Client: The target is serine and arginine rich splicing factor 11, possibly a single domain of it: MNCTTNVVQVTNVSPSTTSEQMRMLFGFLGTIEELKLFPPDESPLPVTSRVCFVKFQESESVGVSQHLTNTVFVDRALIVVPFAEEGKSRAPSLMAESGPLPANRGL

The starting design is a 64-residue minibinder: PDELFKFMSPEAMEELFDKLEKVIEELRSESKDEESKKGYEKIAERVKKRRREFKEWVKKEKNQ

Predicted complex (target, then binder):
């Protein structure tokens, strides 16, 4: 089944995982255009997990990446899902300002 | 330099490589067009190259 996006959202990432480790892991799967890890590597925020967004140059990499779901990385199983940016709900760049999204669209 | 290899046991890394190669082949065989098939083949080559690098890294750790 084909993927319609070039971005994946990776959740359940260990708080000890660095952006370089994520880049090395997902770099097997394709050329990475952008990668953002939240919180960042040296954030003082106390968190139980991190979230990573990876934008690939080719959409085939998204299809392969989804199958890393349930793969234990560091100390817990990753959850990898496609992240749709075509909905015009946010700027398409991972570097765009991350203001609050109007996720509850009440008319 | 190769911190990824330090964070996963050799057995976990081999399982990851086996899973990736299997999944990529399945996606390639299910693809309808040749451009997608070539895309998956390139990803498979990346994975196989990293798998060889991992095996060499393990040998170096066992020897010294």
């Amino acid at each position: 089944m084909n993927c319609t996006t070039n971005v994946v959202q990776v959740t359940n990432v260990s708080p000890s995982t660095t952006s370089e480790q994520m880049r090395m892991l997902f770099g097997f799967l394709g050329t990475i255009e952008e990668l953002k890890l939240f919180p960042p590597d040296e954030s003082p925020l106390p968190v139980t997990s991190r979230v990573c967004f990876v934008k690939f140059q080719e959409s085939e990499s998204v299809g392969v990446s989804q199958h890393l779901t349930n793969t234990v990385f560091v100390d817990r199983a990753l959850i990898v899902v496609p992240f749709a940016e075509e909905g015009k709900s946010r700027a398409p760049s991972l570097m765009a300002e991350s203001g609050p999204l109007p996720a509850n669209r009440g008319l | 330099p190769d911190e990824l290899f330090k964070f996963m046991s050799p057995e976990a890394m081999e399982e990851l490589f086996d899973k990736l190669e299997k999944v990529i082949e399945e996606l390639r065989s299910e693809s309808k067009d040749e451009e997608s098939k070539k895309g998956y083949e390139k990803i498979a080559e990346r994975v196989k190259k990293r798998r060889r690098e991992f095996k060499e890294w393990v040998k170096k750790e066992k020897n010294q």

Where do they meet?

Consultant: The binder's three helices cover a largely hydrophobic patch that includes target M24, F28, L29, V64, L68 and F73. Around it lie the target's polar Q21, H67 and T71 and acidic E58 and E60. All structures and binding effects here are model predictions, not laboratory measurements. Each mutant is compared with the parent, the best design so far.

Client: What does S36V+R50A do in the binder's third helix?

Consultant: Predicted binding is essentially unchanged, so the parent stays. V36 cannot make the serine's hydrogen bond to target E60 and only grazes it, while A50 still rests against target F28. Neither that bond nor the long arginine seems essential.

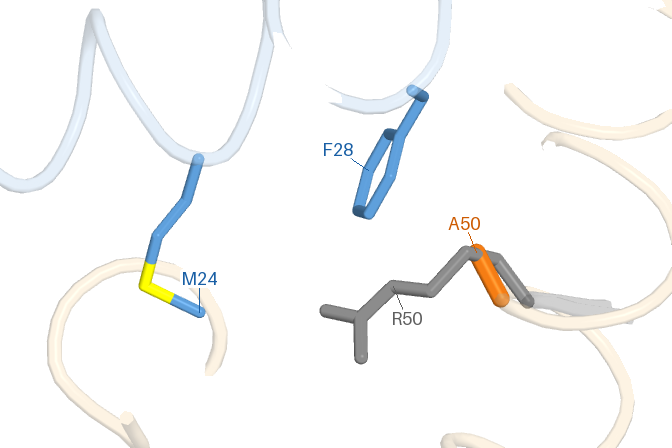
Binder R50A beside target M24 and F28, with the old side chain gray, the new one orange and target residues blue, as in all close-ups. Here and below, any dashes link polar atoms that lie close in one sampled model; the text follows the consensus of the predictions, so the two can differ.

Client: And F7N+G39Y?

Consultant: The pair is predicted to impair binding and is dropped. In the first helix, N7 trades the ring's packing on target Q21 for contact with V74 and a hydrogen bond to the S16 backbone. In the third, glycine hardly reached target E58, whereas Y39 hydrogen-bonds to S61 and the L29 backbone. Although the binder's first helix gains contacts, its F17, L20 and I24 lose theirs with target F28, L29 and V64. That lost central packing may outweigh the new bonds.

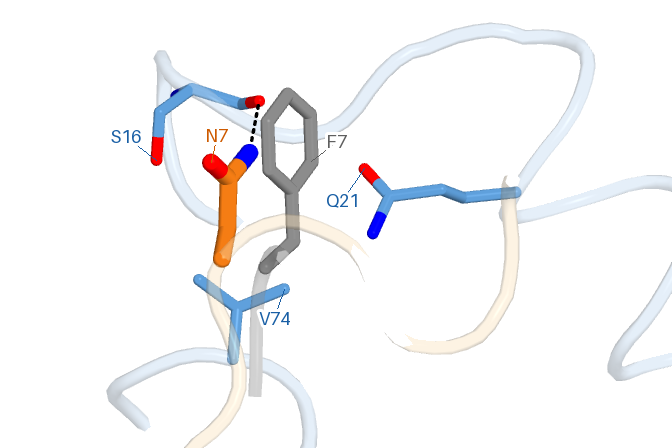
Binder F7N with target S16, Q21 and V74, the old binder overlaid on the new pose.

Client: How about S36R+I43A?

Consultant: The modelled interface deteriorates, and the parent stands. Binder I43 packs against target L29, E60, S61 and V64, but alanine makes no lasting contact. R36 only brushes target M1 and E60, replacing a hydrogen bond, and binder R46 loses its bond to T31. Removing the isoleucine's bulk is a plausible cause, though it is not tested alone.

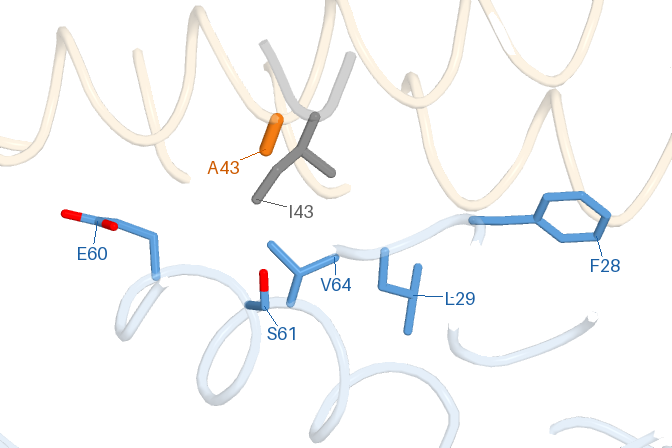
Binder I43A with target F28, L29, E60, S61 and V64.

Client: What happens with G39R+K42R?

Consultant: This mutant is predicted to stabilize the complex and becomes the parent. Both third-helix positions previously offered little contact. Now R39 lies against target E58 and E60, forming a salt bridge with E60, and R42 bridges to E58. Long, positive side chains would be expected to suit this acidic edge. Further away, binder F7 gains packing on target F73 and a backbone-to-backbone hydrogen bond with V74, while binder L20 loses target L29.

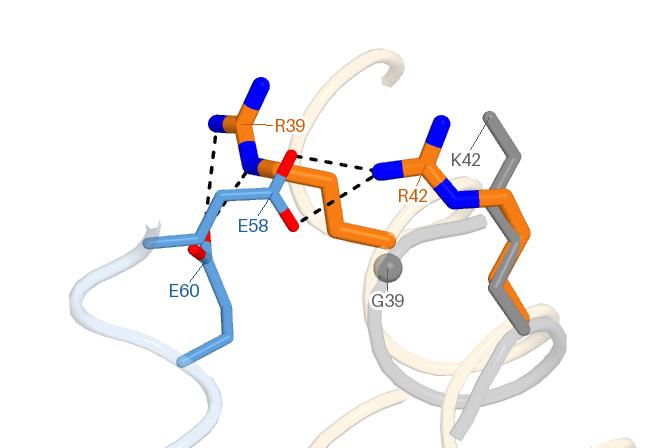
Binder G39R+K42R with target E58 and E60.

Client: What about L27F in the second helix?

Consultant: The modelled interface is about as good as before, and leucine stays. The ring keeps the leucine's contact with target V64 and also reaches G63. There appears to be room for a larger side chain, but no reward.

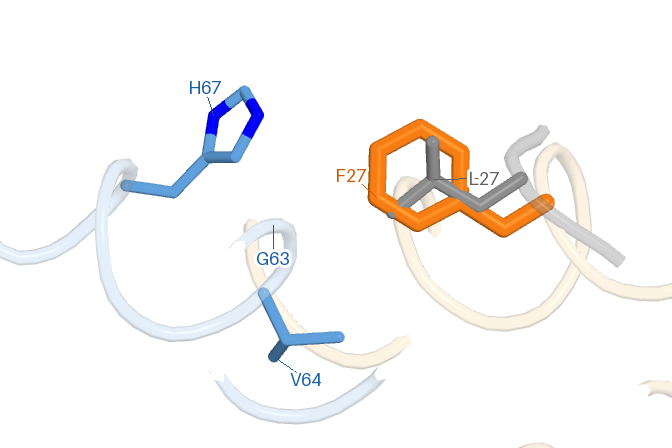
Binder L27F with target G63, V64 and H67.

Client: And Y40V+I43Y?

Consultant: It is predicted to destabilize the complex severely and is discarded. In the parent, both third-helix residues press on target E60 and V64, with I43 also reaching L29 and S61. The mutant cannot be placed reliably, so its contacts are unknown. Valine may leave a gap at 40, tyrosine may crowd 43, or both.

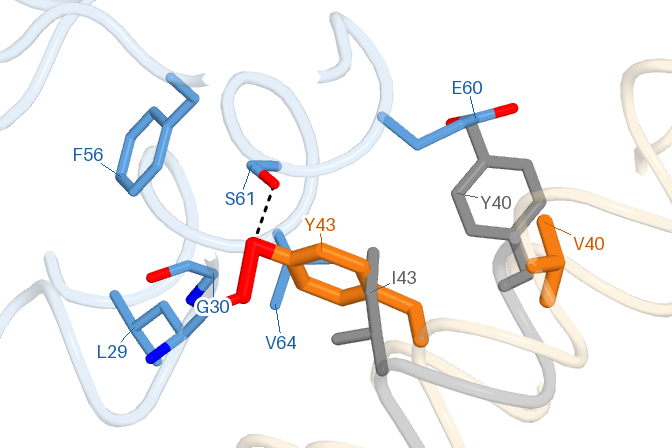
Binder Y40V+I43Y with target L29, G30, F56, E60, S61 and V64.

Client: What does I24A do?

Consultant: Predicted binding holds roughly level, and the parent is kept. This second-helix isoleucine packs on target V64, which alanine scarcely reaches. Binder L27 and S36 gain packing on target G63 and E60, while binder I43 loses L29. Other residues covering V64 may make this one dispensable.

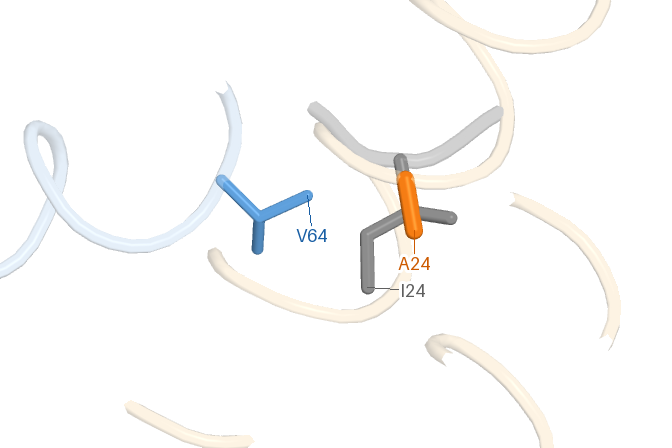
Binder I24A with target V64.

Client: How does R39D fare?

Consultant: Aspartate is predicted to impair binding, so arginine stays. D39 still touches target E58 and E60, but puts a negative charge beside them in place of the salt bridge, making repulsion a likely explanation. Binder F7 also loses its hold on target F73 and V74, although binder L20 regains L29.

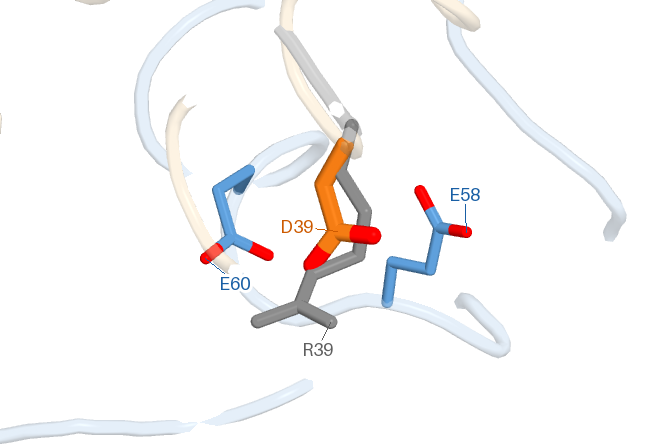
Binder R39D with target E58 and E60.

Client: And R46E+R50F?

Consultant: The pair is predicted to leave binding much the same and is not adopted. In the third helix, R46 hydrogen-bonds to target T31 and the G27 backbone and packs on F28 and G30, whereas E46 just skims F28. F50 packs on F28 as the arginine did. R46's contacts may be worth less than they look, unless F50 compensates.

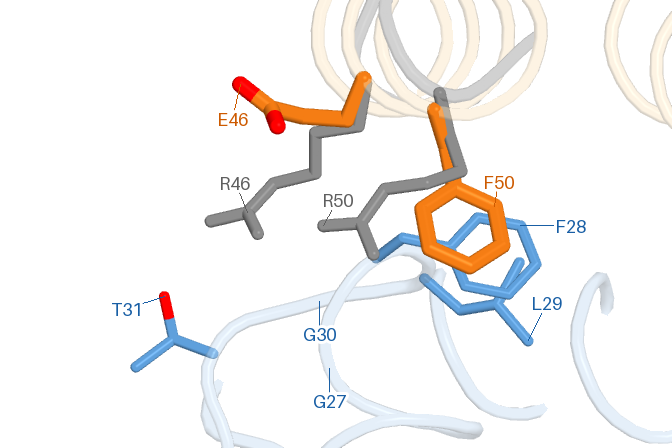
Binder R46E+R50F with target G27, F28, L29, G30 and T31.

Client: What about F7L?

Consultant: The modelled interface improves, and L7 joins the parent. Leucine keeps the phenylalanine's packing on target Q21 and F73 and the backbone hydrogen bond with V74. It adds no new partner, so the contacts do not explain the gain. A smaller, branched side chain may simply fit more comfortably.

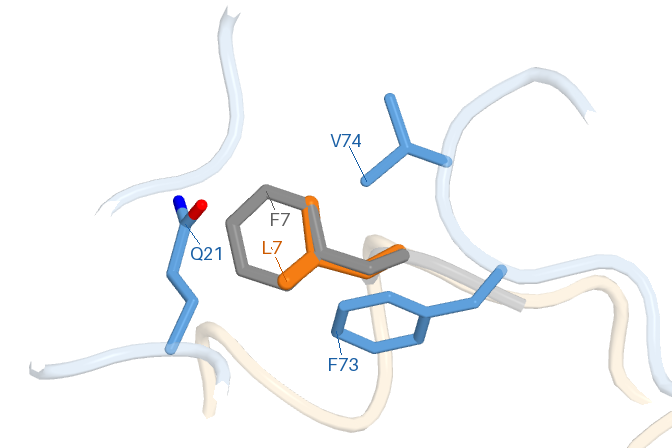
Binder F7L with target Q21, F73 and V74.

Client: And R39L?

Consultant: Leucine is predicted to destabilize the complex and is set aside. It packs on target E58 and E60, but cannot form the salt bridges that R39 makes with both in this parent. Binder L20 returns to target L29 without making up the difference. With R39D, this suggests that positive charge matters here beyond filling space.

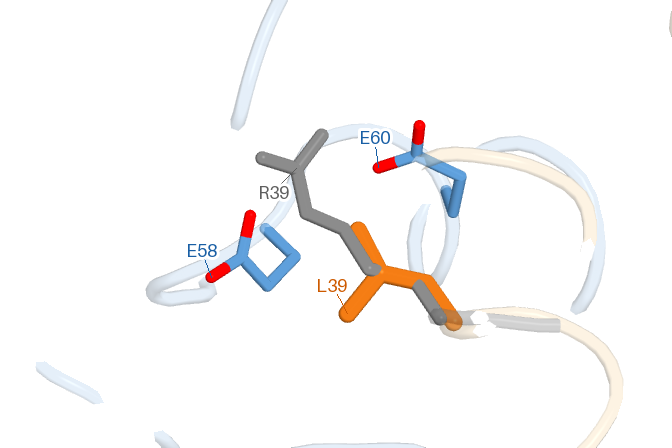
Binder R39L with target E58 and E60.

Client: What comes of K19R+R46Q?

Consultant: Together they are predicted to improve binding, and both carry forward. In the second helix, R19 keeps the lysine's hydrogen bond to the target H67 backbone and bonds to T71, which the parent's lysine does not. Q46 gives up the arginine's bonds to target G27 and T31, retaining only a glancing contact with F28. Binder E3 gains a hydrogen bond to target Q21. Arginine's broad, bond-donating tip may help at 19, but neither mutation is isolated.

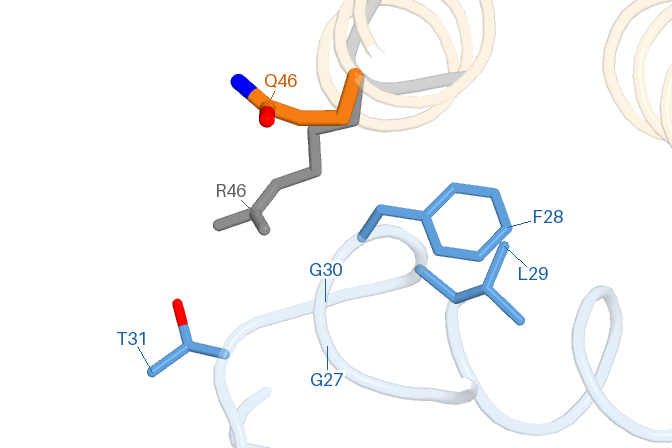
Binder R46Q with target G27, F28, L29, G30 and T31.

Client: How about L7A?

Consultant: The modelled interface deteriorates, so leucine remains. Alanine preserves the backbone bond with target V74 and still touches F73, but loses the packing on Q21 and V74. Binder E3's bond to Q21 goes too. A methyl group seems too small for this spot.

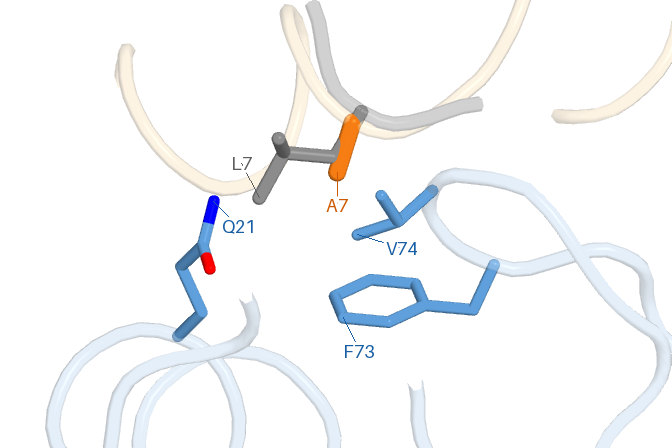
Binder L7A with target Q21, F73 and V74.

Client: And L7D+R39K?

Consultant: This mutant is predicted to impair binding and is not kept. D7 hydrogen-bonds to target Q21 instead of packing on it and still contacts F73 and V74, while binder E3 loses its bond to Q21. K39 preserves the salt bridges to target E58 and E60. Placing a charge against hydrophobic F73 and V74 is the likelier cost, though lysine may contribute.

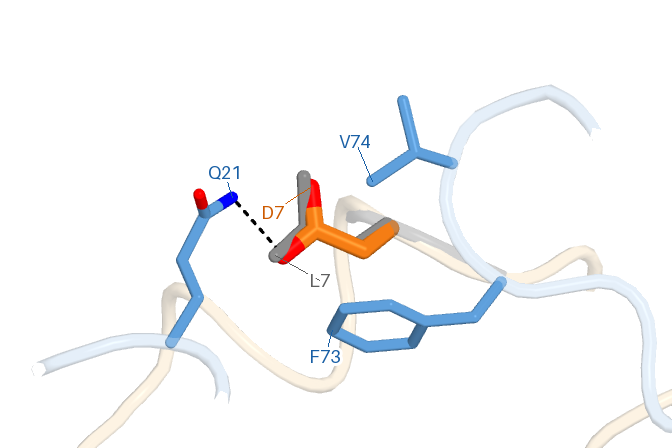
Binder L7D with target Q21, F73 and V74.

Client: What does L7M+R19Q do?

Consultant: The complex is predicted to be destabilized, and the parent stays. M7 resembles leucine, packing on target Q21 and F73 and keeping the backbone bond with V74, though not the packing there. The shorter Q19 holds the target H67 backbone but loses T71. That fits a role for arginine's reach, without clearing methionine.

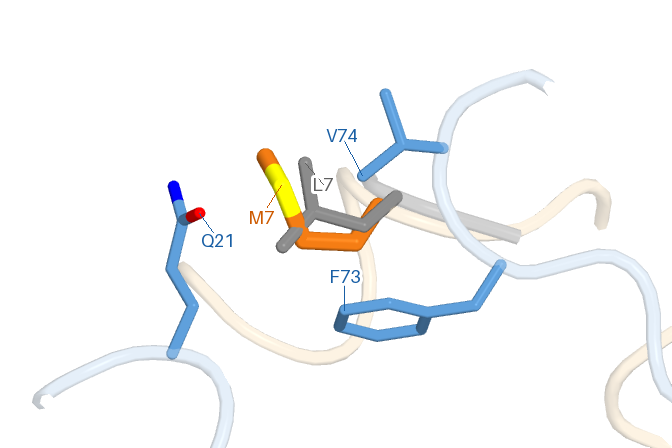
Binder L7M with target Q21, F73 and V74.

Client: And L16M+V23A?

Consultant: The modelled interface improves, making this the new parent. Both sit in the second helix. M16 keeps the leucine's contact with target L68 and extends to T71, while A23 packs on H67 as valine did. Binder R39 loses its salt bridge to E58 but keeps E60. Methionine's reach, a smaller neighbour for H67, or both could account for the gain.

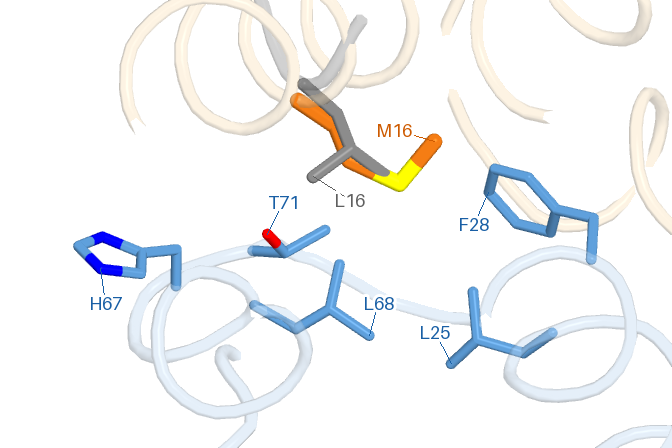
Binder L16M with target L25, F28, H67, L68 and T71.

Client: What about A23T+Q46L?

Consultant: They are predicted to impair binding, so neither is retained. T23 adds a hydrogen bond to its packing on target H67, L46 settles against F28 where glutamine hardly reached, and binder R39 recovers its bridge to E58. These contacts look favorable and do not explain the loss. Threonine, like valine, is beta-branched and may suit this helix less than alanine.

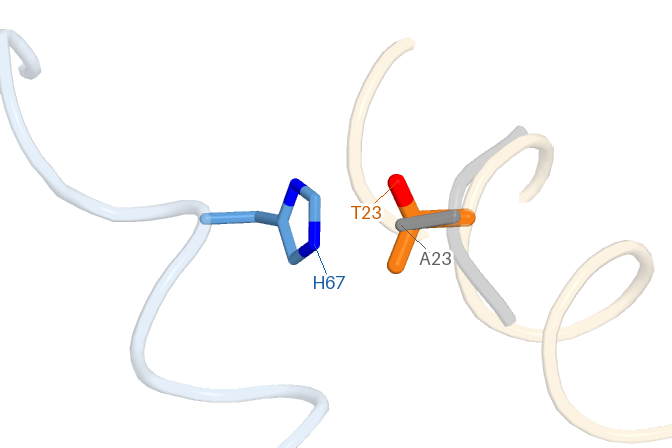
Binder A23T with target H67.

Client: Which design comes out best overall?

Consultant: The one carrying F7L+L16M+K19R+V23A+G39R+K42R+R46Q, whose interface is confidently modelled and predicted to be far better than the starting one: PDELFKLMSPEAMEEMFDRLEKAIEELRSESKDEESKKRYERIAEQVKKRRREFKEWVKKEKNQ

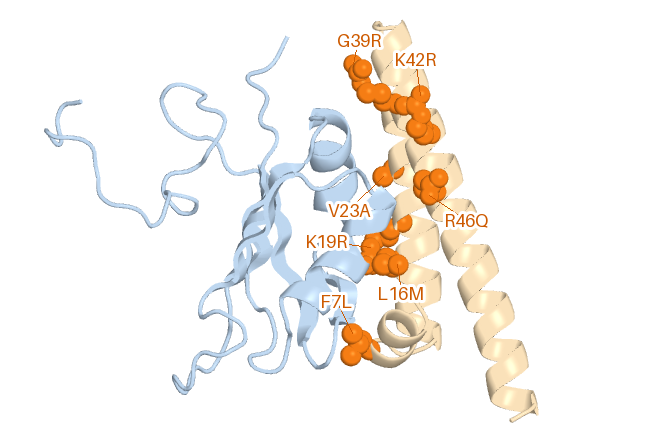
The final complex, with the target pale blue, the binder pale orange and side chains that differ from the start as orange spheres.

Client: So what does this target want from a binder?

Consultant: The predictions favor hydrophobic cover across the patch, with matching polar groups at its edges. Binder L4, L7 and M8 gather around target F73, with leucine the preferred choice at 7. Binder M16, F17 and L20 cover target L68 and F28, while Y40 and I43 sit on V64 and E60. At the edges, the predictions favor arginine at 39, facing target E58 and E60, and at 19, reaching T71 and the H67 backbone. A small residue is enough at 23. R42, Q46 and M16 are favored only as parts of pairs, as are R19 and A23.

Positions 24, 27, 36 and 50 appear more tolerant. The predictions argue against acidic or hydrophobic replacements at 39 and against alanine at 7. Polar residues at 7 and changes of size at 40 and 43 also look risky, though that evidence comes from double mutants. Extra hydrogen bonds alone do not reliably improve predicted binding.